# Fitting a helical minibinder to a mixed hydrophobic and charged site

This site posed a familiar chemical problem: aromatic and aliphatic side chains lay among charged ones, so a binder had to cover greasy surface without stranding polar groups away from water. The target was an integron-associated effector binding protein domain-containing protein from Bacillales, and the binder was a helical miniprotein of 71 residues.

Target sequence: MSEQNVVNIENLWTTRTERLGNRLLIGVQNQLPQSYEEEQQLFATLEARRSEIQNLTMDNNTYMVIHDDGSRMTVARLVSRVSDVPAGMVSLALPEEEYAVFRFEEKYICTFWQYFCDHEHHQKYGINTVKARFETFNDTLQPNGITEIYYPKE

Starting binder: SEVREILESILEAAKEGNEEELKNALRRLGVSDIAEIAEILKEMPEEDRNKILSVLGKFPPFRQVIPLLNS

Predicted starting complex, target first:
């Protein structure tokens, strides 16, 4: 017998609320990439030039930030303060903010985004779709096939 | 079509866990292919479509295909 009616799609992710203080990021930025290669270049450039970034914190996350109303991507590392920004890099400051953090198995990424095509679901979780949002990359999440998406709350 | 061949390569590489072939296939796609990707995915069995989407959905530019499938 089909179990379709007992499956709640929201059971595919867990949600937590995190209030994060001001976050200072240094990294590489471009318009939203138009191809896999353009996106990979941002990550590759940051990794190749990581040692040029001063004041790196113990936070080992790479942040992929979607901002400017979804039109720009910054791939960056967290710093304790901004001193010298390497040529060709930028600084990005994310204000103190409360986030809904969605954690789920990477294979459900399409299902997650399909669910959030519906603006009523944005309202349900109290998320803001204009403010900067980000995803984190580290040695724990991706090797285990886990994704975390940080959506700012209203 | 070339886009169909690329999507089939993505599907095969994903099933085999062949990261290098997966990367090679992804390099051949761009946002200009989004409409064609959506049409091809609509024709595919749900399991294959979902497998390809689990790969494409990791990359923000390709997430644009999702609204075209949402119905």
């Amino acid at each position: 017998m089909s179990e379709q009616n007992v499956v709640n799609i929201e059971n595919l992710w867990t949600t937590r609320t995190e209030r994060l203080g001001n976050r200072l990021l240094i990294g590489v930025q471009n318009q939203l990439p138009q191809s896999y290669e353009e996106e990979q270049q941002l990550f590759a450039t940051l990794e190749a030039r990581r040692s040029e970034i001063q004041n790196l914190t113990m936070d080992n996350n790479t942040y992929m930030v979607i901002h400017d109303d979804g039109s720009r991507m910054t791939v960056a590392r967290l710093v304790s303060r901004v001193s010298d920004v390497p040529a060709g890099m930028v600084s990005l400051a994310l204000p103190e903010e409360e986030y809904a953090v969605f954690r789920f198995e990477e294979k459900y990424i399409c299902t997650f985004w399909q669910y959030f095509c519906d603006h009523e679901h944005h309202q349900k979780y109290g998320i803001n779709t204009v403010k900067a949002r980000f995803e984190t990359f580290n040695d724990t999440l991706q090797p285990n096939g886990i994704t975390e998406i940080y959506y700012p709350k209203e | 079509s070339e886009v169909r061949e690329i999507l089939e390569s993505i599907l095969e590489a994903a099933k085999e866990g062949n990261e290098e072939e997966l990367k090679n296939a992804l390099r051949r796609l761009g946002v200009s292919d989004i409409a064609e990707i959506a049409e091809i995915l609509k024709e595919m069995p749900e399991e294959d479509r979902n497998k390809i989407l689990s790969v494409l959905g990791k990359f923000p530019p390709f997430r644009q295909v999702i609204p075209l499938l949402n119905s």

All structures and binding outcomes here were computed predictions, with nothing measured at the bench. At each step a script made one replacement in the parent, meaning the best design so far.

## Step 1: K23E

Against the parent, the K23E variant lost on predicted affinity and was dropped. Lys23, in the binder's second helix, had rested against target Tyr36; with glutamate there, the binder could not be placed reliably. The target helix bearing Tyr36 also carried Glu37 and Glu39, so reversing the charge probably suited this acidic neighbourhood poorly.

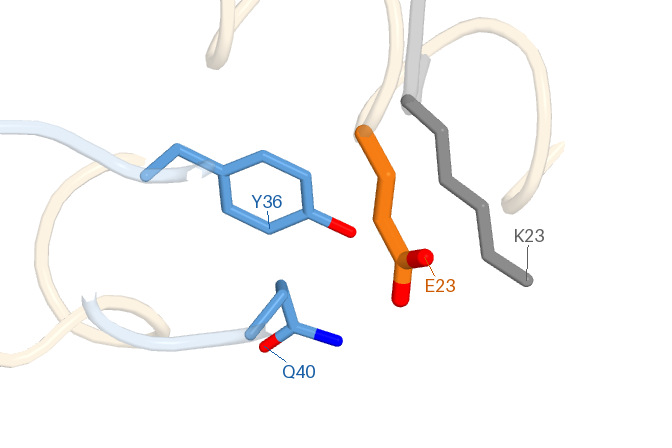
K23E laid onto the parent's pose near target Tyr36 and Gln40, with the old side chain gray, the new one orange and target residues blue. Throughout, dashed lines are the polar contacts of just the one model drawn; the text goes by what most predictions agree on, which may be fewer bonds.

## Step 2: F59V

F59V, in the loop before the binder's fifth helix, was predicted to disfavor binding and was not kept. Phe59 had packed against target Tyr36 and Glu39, whereas the variant had no dependable binding mode. A short, branched valine presumably could not span the space that the ring had filled.

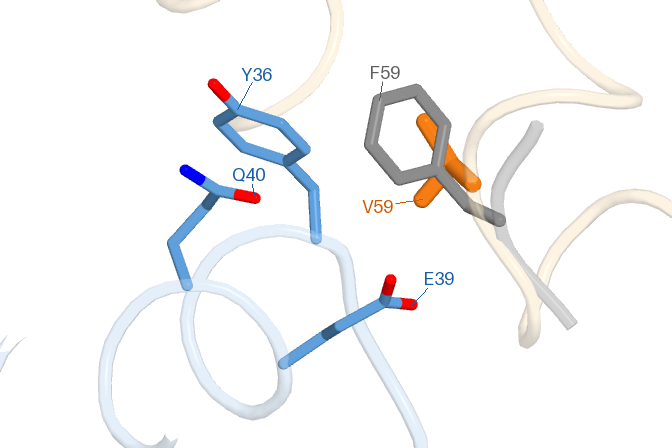
F59V laid onto the parent's pose, with target Tyr36, Glu39 and Gln40.

## Step 3: R27E

For R27E, computed binding to the target was lower, and the parent stood. Arg27, in the binder's second helix, had lain against target Tyr36 and Glu37. The variant's placement was uncertain, but repulsion between the new carboxylate and Glu37 seemed a likely cause.

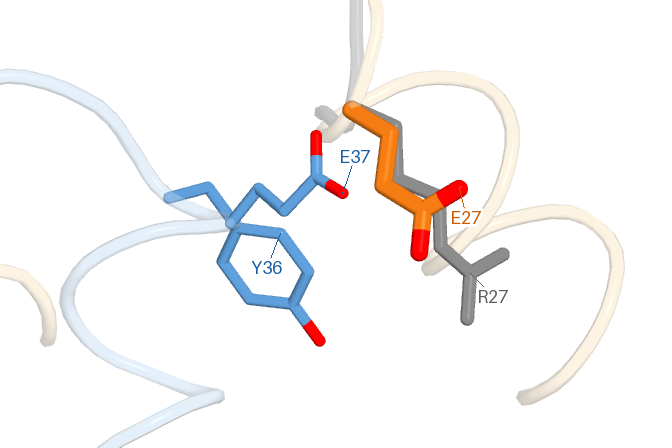
R27E beside target Tyr36 and Glu37.

## Step 4: R63M

R63M left the binder's modelled hold looser than the parent's, so arginine stayed. From the fifth helix, binder Arg63 had leaned on target Trp113 and formed a salt bridge with target Glu135. Methionine offered a long chain without a polar tip, and no convincing complex emerged. A greasy group may have been unwelcome beside that carboxylate.

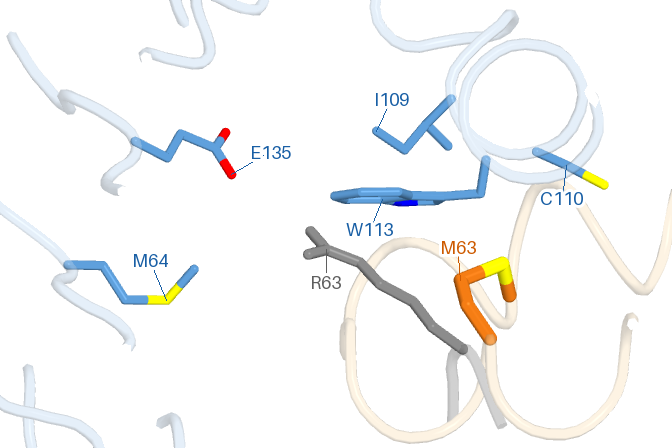
R63M among target Met64, Ile109, Cys110, Trp113 and Glu135.

## Step 5: V31A

My reading of the prediction was that V31A left binding essentially unchanged, and valine was retained. In the binder's third helix, either residue touched target Gln34 and shared a backbone-to-backbone hydrogen bond with it. Such a bond needs no particular side chain, which probably explained the tolerance.

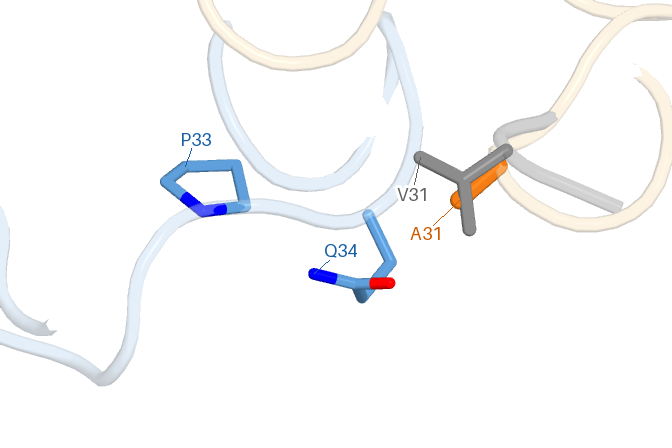
V31A next to target Pro33 and Gln34.

## Step 6: P61V

The P61V variant won on predicted affinity by a wide margin and became the parent. Near the start of the binder's fifth helix, Pro61 had contacted target Pro33 and Gln34. Valine kept both and reached Ser35 in the same loop, while binder Pro60 gained packing against target Glu39.

Proline's ring restricts the backbone and takes the place of its amide hydrogen. I inferred that removing this constraint, while keeping a compact hydrophobic side chain, let the end of the helix settle more closely against the target.

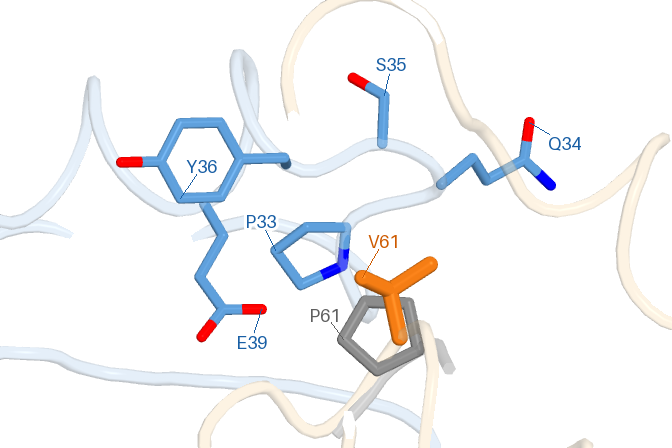
P61V with target Pro33, Gln34, Ser35, Tyr36 and Glu39.

## Step 7: K23W

K23W strongly disfavored binding in the prediction and was discarded. Binder Lys23 only grazed target Tyr36 in this parent, yet tryptophan left the complex without a trustworthy arrangement. So faint a contact did not explain so large a loss. Since glutamate had also fared badly, lysine's positive charge or flexibility may have mattered, with the indole's bulk perhaps adding to the cost.

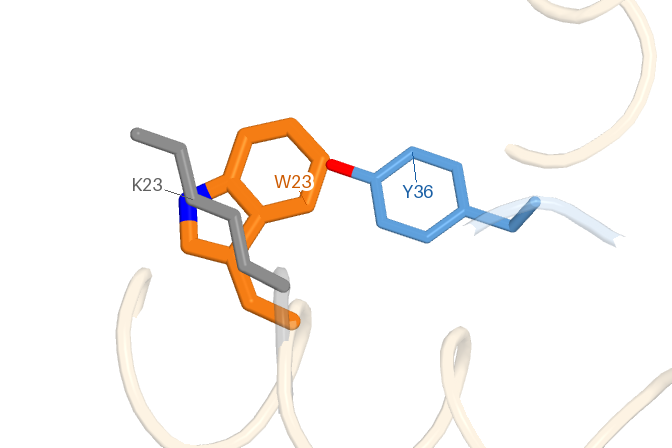
K23W beside target Tyr36.

## Step 8: I66F

For I66F, predicted binding was higher, and the replacement was carried forward. In the binder's fifth helix, phenylalanine met the same target residues as isoleucine had: Cys110, Trp113 and Gln114. Its broad ring plausibly covered that helical face more fully.

The surroundings shifted too. Binder Asn50 gained contact with target Cys110, and the backbone of binder Gly57 hydrogen-bonded to target Trp113. Binder Ser54 traded packing against target Lys107 for a hydrogen bond to its backbone, while binder Asn70 lost its hydrogen bond to target Gln114. Some of the benefit may have come from this resettling.

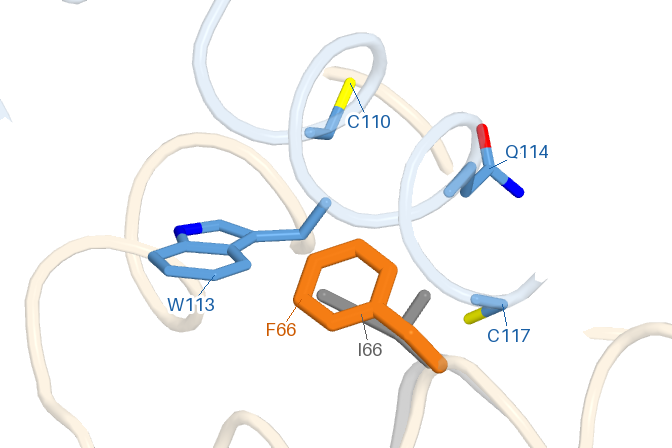
Binder I66F against target Cys110, Trp113, Gln114 and Cys117.

## Step 9: L26R

L26R left the computed hold on the target far looser and was rejected. Leu26, in the binder's second helix, had pressed against target Tyr36; the arginine variant found no well-defined seat. The likely trouble was forcing a long, charged group that prefers water into a hydrophobic contact.

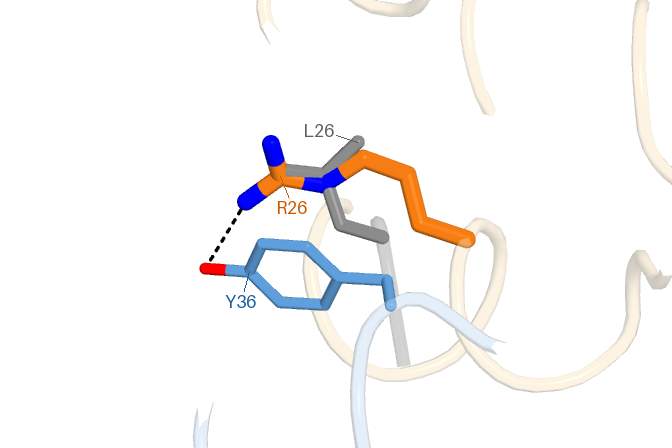
L26R next to target Tyr36.

## Step 10: P60V

I took from the prediction that P60V strengthened binding, and this variant became the parent. At the head of the binder's fifth helix, Pro60 had sat against target Glu39 and the strand residues Met64, Ile66 and Met73. Valine preserved these contacts, added target Pro33 and made a backbone hydrogen bond to Glu39.

Unlike proline, valine has an amide hydrogen to donate, and amides in a helix's first turn lack partners within the helix. The replacement thus probably satisfied the target's glutamate while keeping the hydrophobic patch covered.

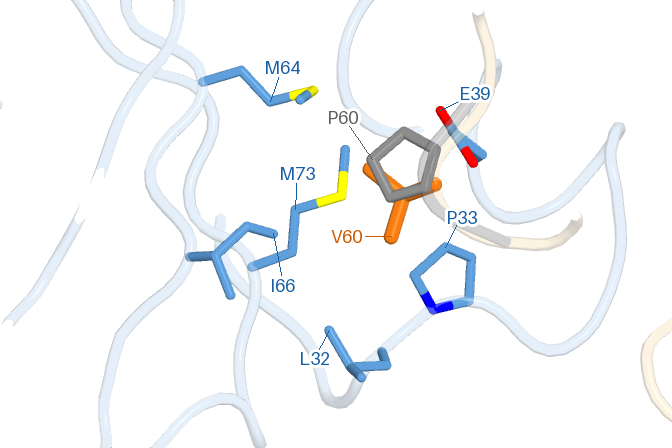
P60V among target Leu32, Pro33, Glu39, Met64, Ile66 and Met73.

## Step 11: S54N

Against the parent, S54N roughly tied on predicted affinity and was not adopted. Ser54, in the binder's fourth helix, had hydrogen-bonded to the backbone of target Lys107. Asparagine bonded to the target backbone at Lys107, Ile109 and Cys110, and packed against Lys107 and Cys110. However, packing was lost between binder Lys58 and target Glu106, and between binder Val60 and target Pro33. Those losses, or the cost of stripping water from the amide, may have cancelled the gains.

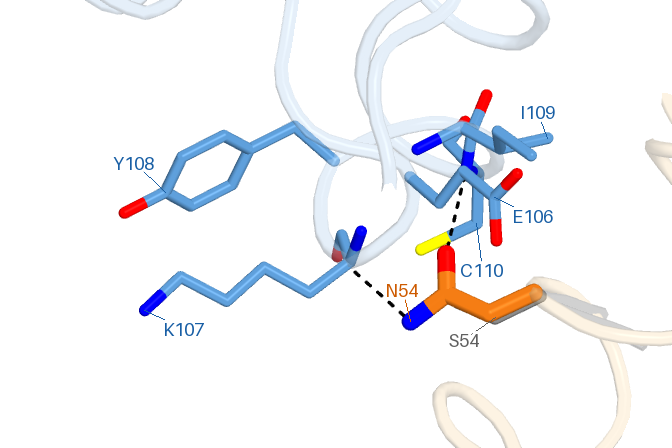
S54N along the target stretch from Glu106 to Cys110.

## Step 12: R63Q

R63Q had a broadly neutral influence on modelled binding, so the parent remained. Glutamine kept the contact with target Trp113, giving up both the salt bridge to target Glu135 and a like-charge approach to target Arg133. Attraction and repulsion may have nearly balanced. The bridge therefore looked dispensable here; methionine's earlier loss could have reflected its lack of a polar tip, or a less forgiving parent.

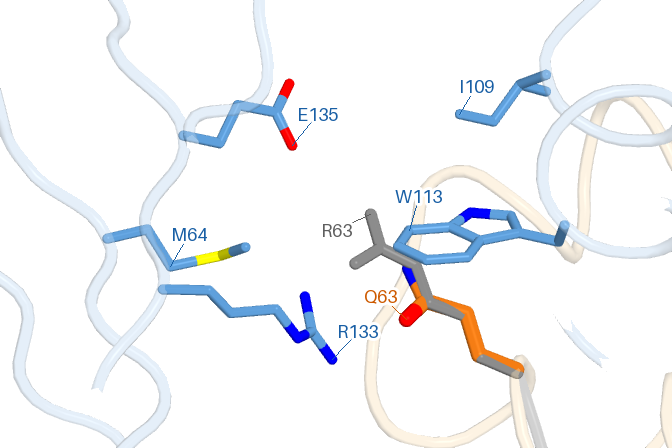
R63Q with target Met64, Ile109, Trp113, Arg133 and Glu135.

## Step 13: R27I

For R27I, computed binding was about steady, and arginine was kept. Isoleucine packed against target Tyr36 and Glu37 but could not reproduce arginine's salt bridge to Glu37, and binder Val60 slipped off target Pro33. Set beside R27E, though on a different parent, this suggested that avoiding a negative charge mattered more than supplying a positive one.

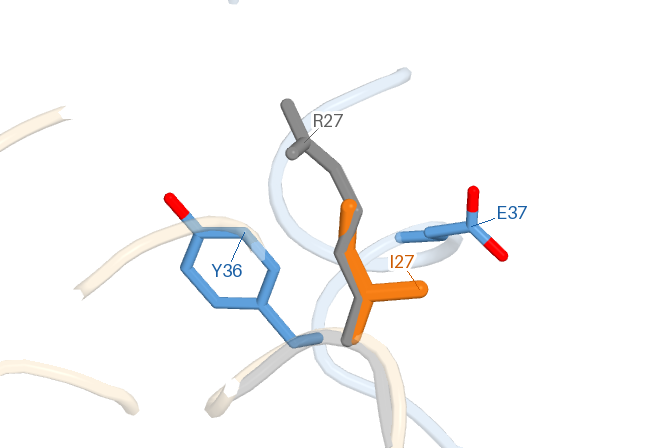
R27I beside target Tyr36 and Glu37.

## Step 14: V31A

Tried on the current parent, V31A left the predicted hold much as it was and again went unused. Binder Ala31 preserved both the packing and the main-chain hydrogen bond with target Gln34. Valine's extra methyl groups apparently added little in either background.

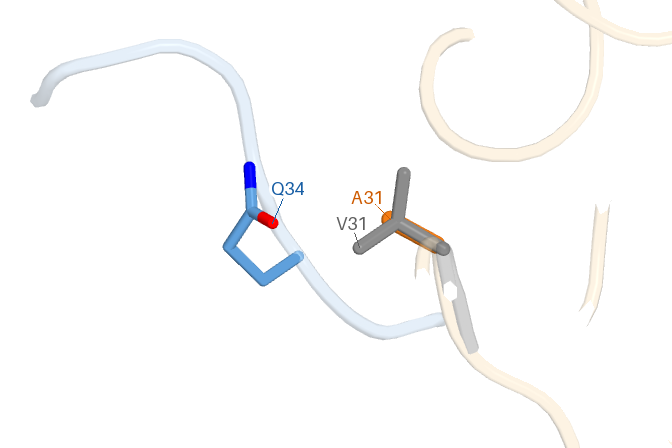
V31A beside target Gln34.

## Step 15: G30P

My reading was that G30P left predicted binding about unchanged, and the parent stood. Gly30, in a binder loop, had brushed target Gln34 and Ser35; proline made no lasting contact. Binder Val31 lost its backbone hydrogen bond to Gln34, and binder Val60 its contact with target Pro33. Even that hydrogen bond seemed expendable in this parent.

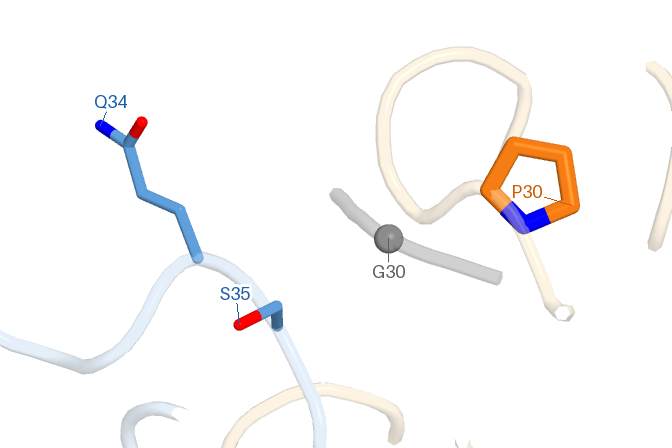
G30P near target Gln34 and Ser35.

## Step 16: K58V

The K58V variant about tied with the parent on computed affinity and was set aside. At the end of the binder's fourth helix, valine still touched target Glu106 but lacked lysine's salt bridge to it. Ion pairs often gain little over the separately hydrated charges, which may have been the case here.

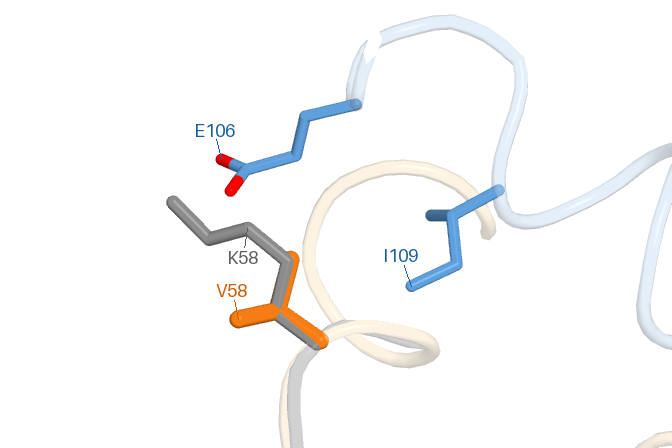
K58V with target Glu106 and Ile109.

## Step 17: V3I

V3I had no clear influence on predicted binding and was not carried forward. Neither residue at this position in the binder's first helix kept contact with the target, so the added carbon presumably had no target surface to cover.

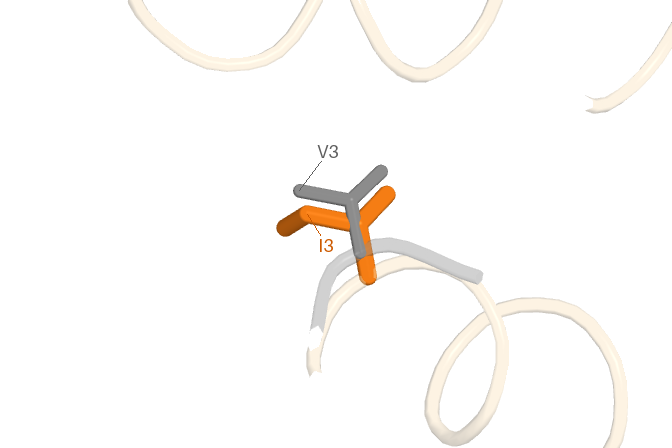
V3I, with no target residue close enough to be drawn.

## Step 18: V60I

For V60I, modelled binding stayed about level, and valine remained. Binder Ile60 likewise met target Pro33, Glu39, Met64, Ile66 and Met73, and kept the backbone hydrogen bond to Glu39. This fitted the idea that a free amide and a branched hydrophobic side chain mattered more than extra bulk.

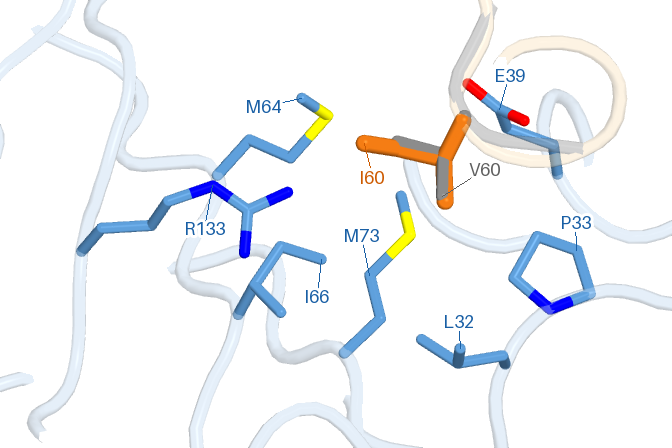
V60I among target Leu32, Pro33, Glu39, Met64, Ile66, Met73 and Arg133.

## The design with P60V, P61V and I66F

The best design was the parent established in step 10, which combined P61V, I66F and P60V. It was predicted to bind far better than the starting binder, with a confidently modelled interface.

Final binder: SEVREILESILEAAKEGNEEELKNALRRLGVSDIAEIAEILKEMPEEDRNKILSVLGKFVVFRQVFPLLNS

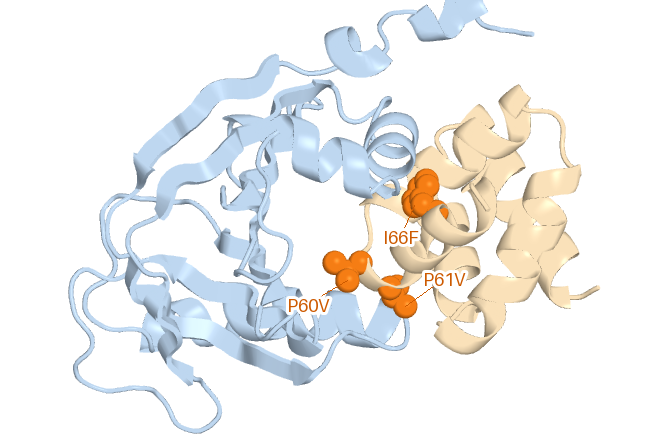
The whole final complex, with the target pale blue, the binder pale orange and the side chains that differ from the start as orange spheres.

## What the predictions favored at this site

Above all, the predictions favored branched hydrophobic residues over proline at binder positions 60 and 61. Val60, for which isoleucine served about equally, covered target Met64, Ile66 and Met73, while Val61 lay along the target loop from Pro33 to Ser35. In the final model, both backbones hydrogen-bonded to target Glu39. Farther along the helix, binder position 66 did better with an aromatic ring against target Cys110, Trp113 and Gln114.

Target Tyr36 appeared to be the other anchor, contacted by binder Leu26, Arg27, Phe59 and the untested Phe62. Here the predictions favored keeping leucine at 26, the large ring at 59 and lysine at nearby 23, with arginine or isoleucine at 27. Across the site, binder position 63 accepted arginine or glutamine, both long with polar tips, against target Trp113.

The binder replacements to avoid were glutamate at 23 or 27, tryptophan at 23, arginine at 26, valine at 59 and, at least in the starting design, methionine at 63. Individual salt bridges from 27, 58 and 63 were dispensable in the improved binder, and extra hydrogen bonds from 54 brought no clear gain. What this target seemed to want, as predicted, was well-fitted hydrophobic packing and a helix whose first turn offered free backbone amides to its Glu39.